Q: What chemical problem does this site on a bacterial RES family NAD+ phosphorylase pose?

A: A binder must satisfy exposed backbone hydrogen-bonding groups along the target's strands while covering greasy patches bordered by charges. Here a 63-residue minibinder tries this with a long strand and flanking helices. All structures and binding changes come from computational modelling, not measurement.

Q: The target sequence is MPQYLRDRASSTEGSKLYGGRYNTKGAFGALYCGERPGVCSAELRKATAGRTLAPFVLASLRVKLQRVLDLTDRTVLRRLGVWSKDLVSPDWTLTQDLGRLAREAGFEALLVPSAAAPGRNLVIFPDHLDPASSVQLRAVKPVRI

The starting binder, our initial lead, is MEKSKLEILKDFLENKEGIIDGITMKIFINIPGLKDEKELLKMKEEEIFELVKEYLKKKIKIK

Backbone model:
Amino acid sequence: MPQYLRDRASSTEGSKLYGGRYNTKGAFGALYCGERPGVCSAELRKATAGRTLAPFVLASLRVKLQRVLDLTDRTVLRRLGVWSKDLVSPDWTLTQDLGRLAREAGFEALLVPSAAAPGRNLVIFPDHLDPASSVQLRAVKPVRI
Amino acid sequence: MEKSKLEILKDFLENKEGIIDGITMKIFINIPGLKDEKELLKMKEEEIFELVKEYLKKKIKIK
């Protein structure tokens, strides 16, 4: 698999180097998770432009988090002056600003709509995790996308 | 709005509005590039689990 695709699709370091929907290139890293395997598969296919890639490992995690901003909540979006359609736009200017500002305000994660499939993503800011928060690995499965 | 988005976000935390506090949820991530396909196919699930656990320790705090 091409290194740039591995870096873009992977971990916190990849997202910091290349940026993502909710984090500006070079500013901070973020961990992008899906609420179900199908959401993860769709997001990865979109990120790799549909190319067949080497096997991935699908990991399921149980997370316990303290400060999560719910950007799927219509009242939250209204208060922020944000339209839900703009969260899934190919223009990342607004969503990158929201990620930066939420992290700066003290949130450890965002709950957001997936741009690739019905369902939600959890965007975690690893450098802002509360000491009381936890991330527990539950299961692993090698998969092909 | 008269308040900036940052001020609104700080208000959300201060007032515990529009946030999810104390959430426990099951989530999924795809991790590329841990091993080549041939290597992964030879590994037992327990070995893959430990490989992923070490990967996650480097990226985020676990526990």

In the binder's strand, T24 touches target R62 and I29 touches target C33; helical F49 covers target L137 through V140. True or false: T24D/I29V/F49E would favor binding.

A: False; predicted binding is essentially unaffected. D24 forms a salt bridge with target R62, V29 keeps its backbone bond to target A59, and E49 covers less surface. Gains and losses may cancel.

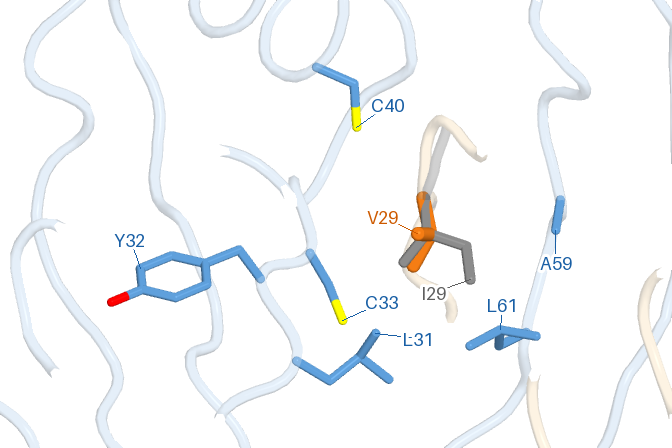
I29V near target C33, A59 and L61, with the old side chain gray, the new one orange and target residues blue. Here and below, any dashes link polar atoms that lie close in one sampled model; a bond that most other predictions lack is treated as absent in the text.

Q: Binder I23 rests against target L65, and L56 joins F49 on target L137. Which binds more tightly, I23M/F49I/L56Y or the current lead?

A: Neither; they look equivalent in the model. M23 reaches target V68 and L122, I49 retains L137 and V140, and Y56 moves to L31, apparently trading one greasy contact for another.

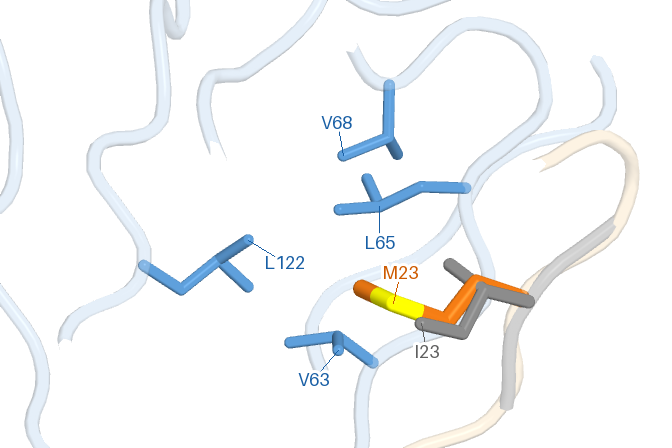
I23M among target L65, V68 and L122.

Q: Binder loop residue G18 and strand residue K26 hardly engage the target, while M25 pairs with target V63's backbone. Does G18L/M25F/K26N weaken the interaction?

A: No, the predicted interaction is much the same. L18 pairs with target V68, F25 nestles against C33 and L122, and N26 hydrogen-bonds to S60. But the pose shifts and binder E17 loses its salt bridge to target R79, perhaps offsetting these additions.

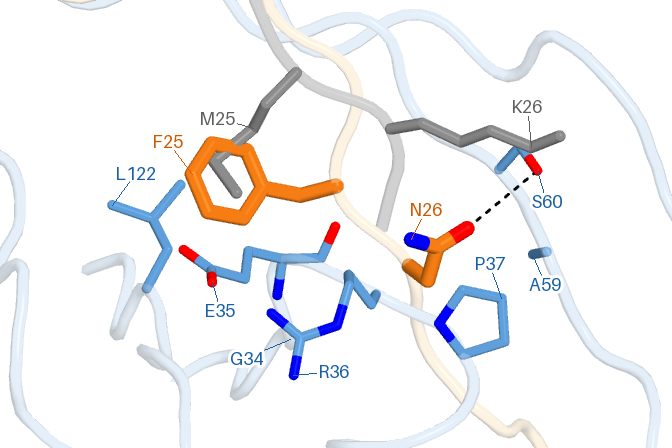
M25F/K26N near target G34, S60 and L122, with the old binder laid onto the new pose.

Q: In the binder's third helix, E45 grazes target V140, beside the patch held by F49 and L56. Is E45D/F49V/L56R going to bind worse?

A: Yes, worse by prediction, and the pose moves. All three new side chains only skim the target. Milder changes at 49 and 56 are tolerated, so uncovering target L137 from both positions at once may be the cost.

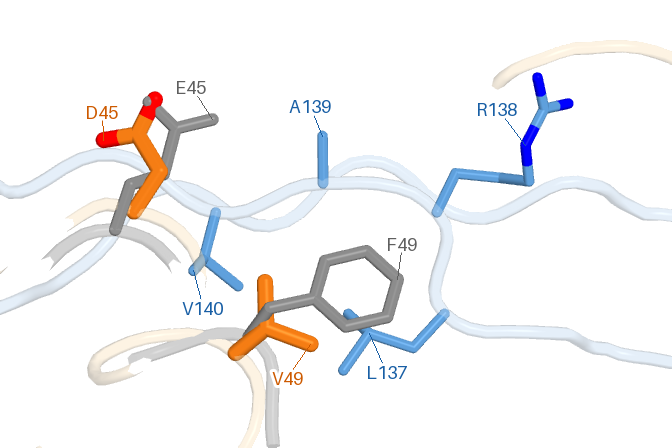
F49V and E45D beside target L137 through V140.

Q: Binder L13, in the first helix, contacts target R67 and A105 through F107; terminal K63 pairs with target V135. Would I regret ordering L13A/K63V?

A: Not really; expected binding is unchanged. A13 keeps only target F107, and V63 touches target L137. The pose shifts and new backbone bonds form, possibly compensating.

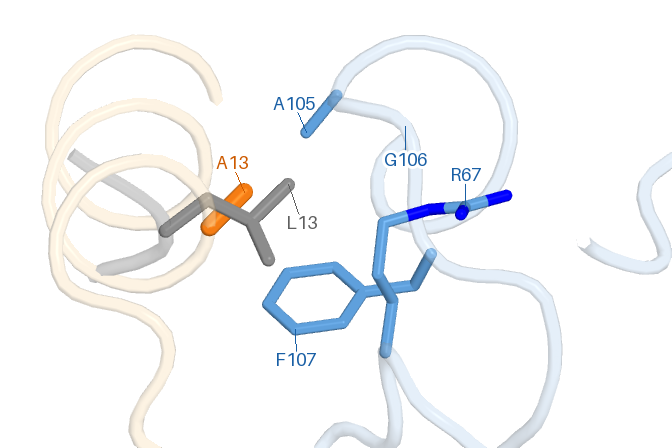
L13A facing target R67, A105 and F107.

Q: Binder P32 ends the strand against target F56, and helical K59 lies loosely near target E13. True or false: P32L/K59E would favor binding.

A: False; it is predicted to disfavor binding heavily. No reliable pose emerges, so contacts cannot explain it. Losing proline's rigidity or placing a carboxylate near target E13 could be responsible.

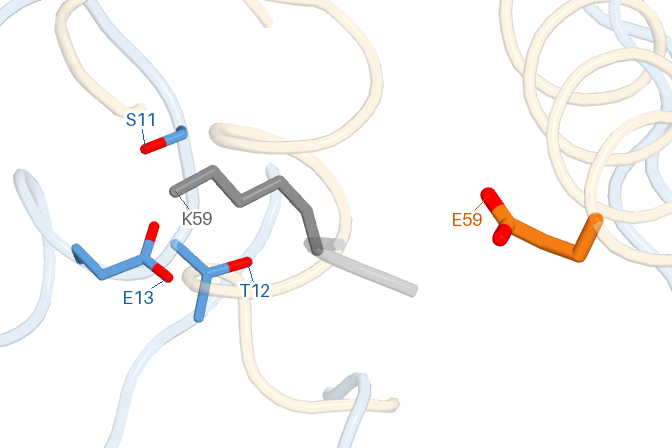
K59E near target S11, T12 and E13, with the variant laid onto the earlier design's pose.

Q: Binder Y55 hydrogen-bonds to target S11's backbone, and L56 touches target L137. How does Y55F/L56I compare with the current lead?

A: Their predicted binding is equivalent. F55 has no lasting contact, while I56 stays on target L137. The tyrosine's hydrogen bond seems dispensable, perhaps because water can replace it.

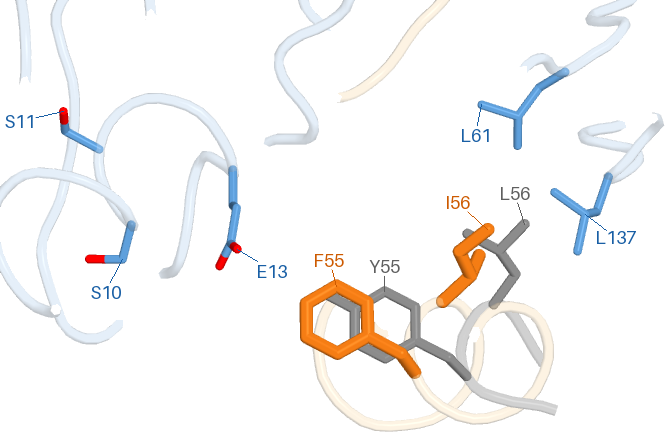
Y55F/L56I near target S11 and L137.

Q: Binder I31 pairs with target V57's backbone, and loop residue L34 leans on that valine. Does I31T/L34F weaken the interaction?

A: No, the model leaves it essentially unaffected. T31 keeps the pairing and adds a hydrogen bond to target V57, while F34 loses steady contact. The preserved backbone pairing probably matters more.

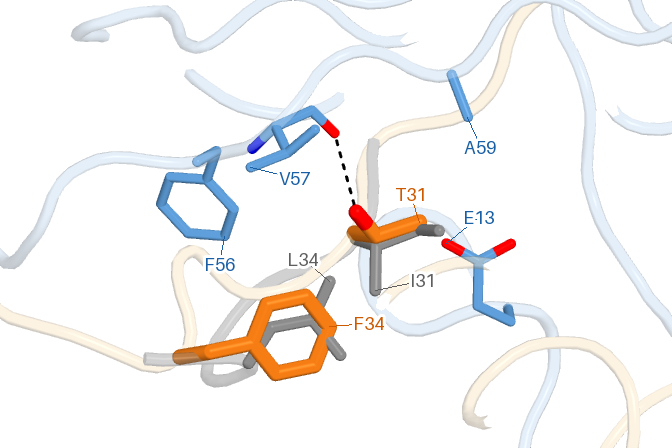
I31T/L34F around target F56 and V57.

Q: On the binder's strand, T24 touches target R62, while N30 hydrogen-bonds to target C40's backbone and touches L44. Is T24N/N30L going to bind worse?

A: No, better by prediction, and it becomes the current lead. N24 hydrogen-bonds to target R62 and touches K64. L30 sits among target C40, S41, L44, F56, L58 and I145. That mostly nonpolar pocket plausibly suits leucine better than an amide, which is costly to strip of water, though both substitutions may contribute.

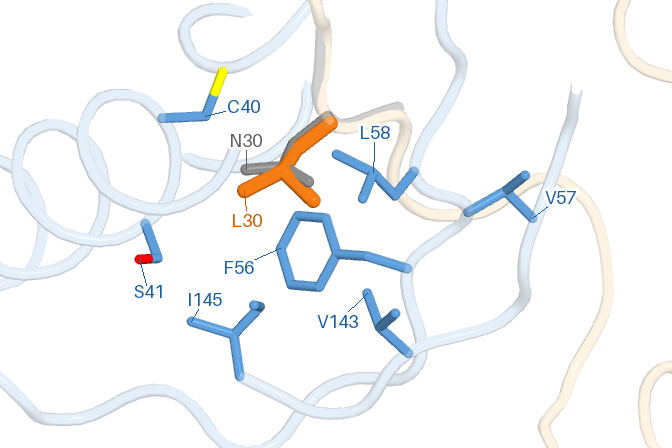
N30L among target C40, F56, L58 and I145.

Q: Binder L30 now fills that pocket, and loop residue K35 brushes target P55. Would I regret ordering L30N/K35S?

A: Probably; predicted binding gets worse. N30 regains its bond to target C40 but gives up most of the packing, and S35 stays peripheral. With N24 still present, this points toward leucine's importance, although K35S prevents a clean test.

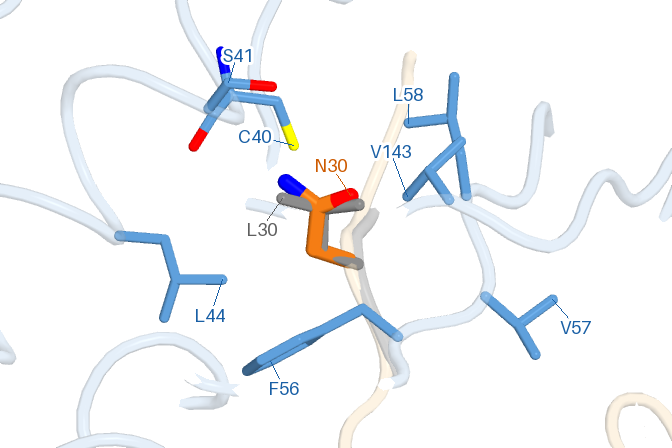
L30N among target C40, L44, F56 and L58.

Q: Binder L9 sits among target L69, L80, L101 and F107, with L13 alongside, and F28 pairs with target G34's backbone. True or false: L9Q/L13I/F28P would favor binding.

A: False; the model has it disfavoring binding. Q9 contacts only target L80, and I13 takes over the greasy patch, suggesting the helix slips. P28 lacks an amide hydrogen and loses the bond to target G34. Either disruption could account for the decline.

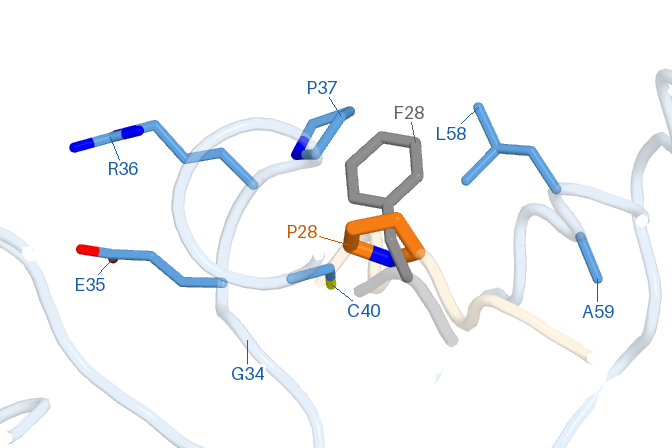
F28P beside target G34, E35, R36 and P37.

Q: Binder K5 hydrogen-bonds to target L80's backbone, I29 touches target C33, A59 and L61, and K59 touches target E13. Which binds more tightly, K5I/I29V/K59Y or the current lead?

A: The variant does, by prediction, and takes over as lead. I5 meets target L101, V29 keeps just its backbone bond, and Y59 lies against target T12 and E13. Replacing flexible lysines with packing side chains may help; I29V also appears in an earlier neutral design, but no substitution is isolated.

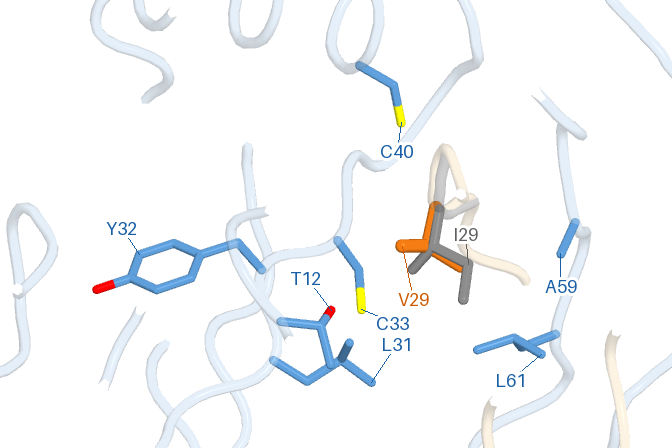
I29V near target C33, A59 and L61.

Q: Binder D21, on the strand, grazes target Q66; K63 pairs with target V135 and touches Q136. Does D21K/K63N weaken the interaction?

A: No, computed binding is about level. K21 stays marginal, while N63 keeps the pairing and adds a hydrogen bond to target V135. Both side chains are probably too exposed to matter much.

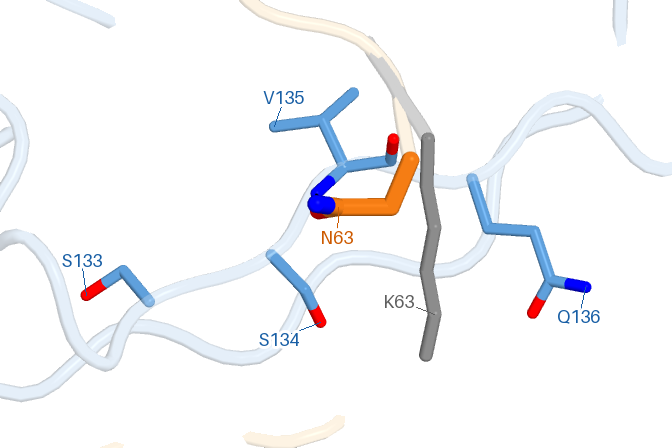
K63N beside target S134, V135 and Q136.

Q: Binder D21 has little contact, while M25 and I31 pair with target V63 and V57. Is D21K/M25K/I31V going to bind worse?

A: No, about equally in the model. Both pairings survive. K21 forms a salt bridge with target D70, but K25 approaches the like-charged target R120, and binder I20 loses its backbone bond. These effects may balance.

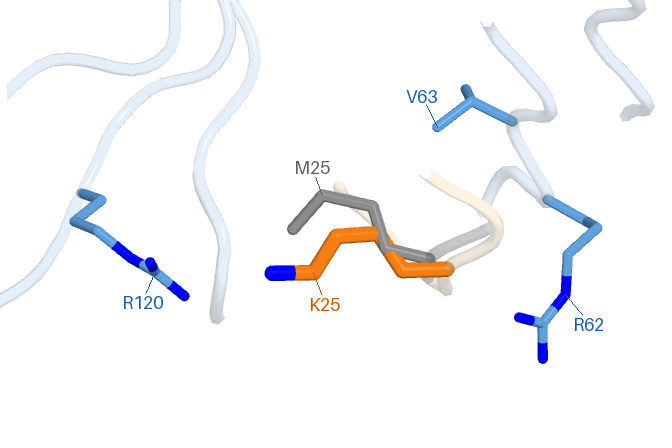
M25K near target R62, V63 and R120.

Q: Binder I27 packs among target C33, L61, V63 and L122, close to where M25 pairs. Would I regret ordering M25K/I27V?

A: Not really; predicted binding holds. V27 keeps the same partners. K25 again nears target R120, this time without the D70 bridge, suggesting that any repulsion is mild.

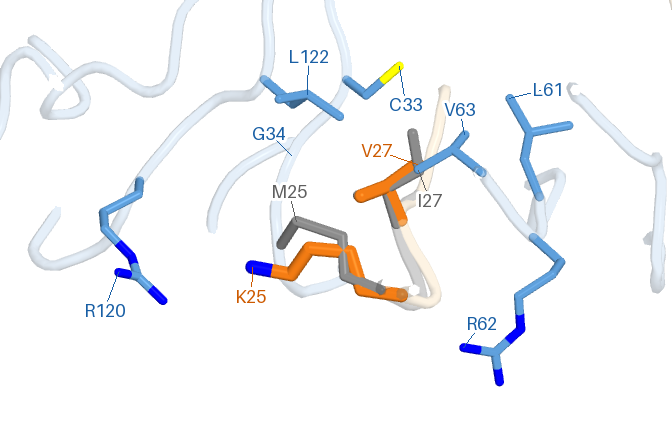
I27V/M25K near target L61, V63, R120 and L122.

Q: In the binder's loops, I19 touches target F107, while G33 and K35 skirt target P55. True or false: I19Y/G33L/K35V would favor binding.

A: False; binding is expected to stay about the same. Y19 adds target R67, L33 reaches target P55, and V35 makes no stable contact. Binder P32 and L34 lose their packing, so contacts seem merely redistributed.

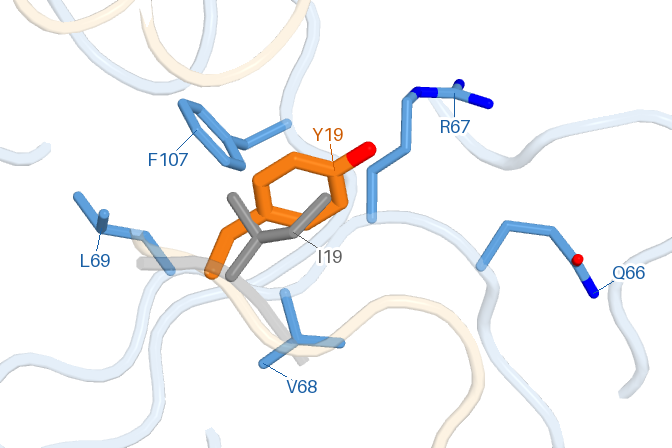
I19Y beside target R67 and F107.

Q: Which design is best overall?

A: The one carrying K5I/T24N/I29V/N30L/K59Y, with a confidently modelled interface and far better predicted binding than the start. Its sequence is MEKSILEILKDFLENKEGIIDGINMKIFVLIPGLKDEKELLKMKEEEIFELVKEYLKKYIKIK

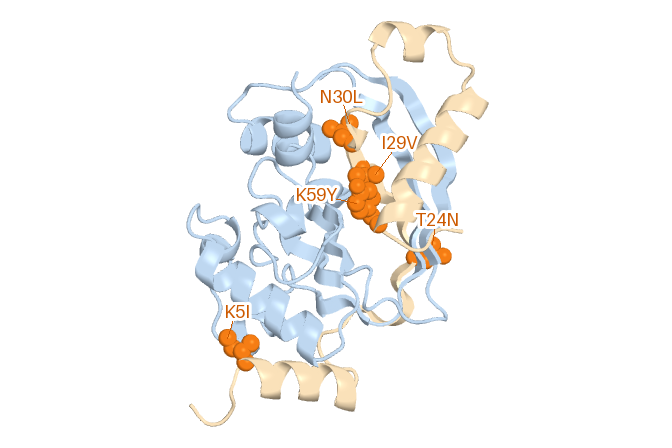
The final complex, with the target pale blue, the binder pale orange and side chains that differ from the start as orange spheres.

Q: What does this target want from a binder?

A: The predictions favor a strand, roughly binder positions 20 to 31, paired with the target's backbone from V68 to V57 and at G34. Its clearest side-chain preference is leucine at 30, in the pocket lined by target L44, F56 and L58. Valine suffices at 27 and 29, and asparagine at 24 suits target R62.

They also favor nonpolar cover on both flanks: binder I5, L9 and F12 on the patch around target L80 and L101, and I48, F49 and V52 on target V57, L137 and V140, with Y59 against target T12 and E13. Extra salt bridges and loop contacts bring no evident gain.

They disfavor asparagine at 30, and the combinations that put glutamine at 9 with proline at 28, uncover target L137 from both 49 and 56, or replace P32 while making 59 acidic. Each warning comes from grouped substitutions, so individual blame remains uncertain.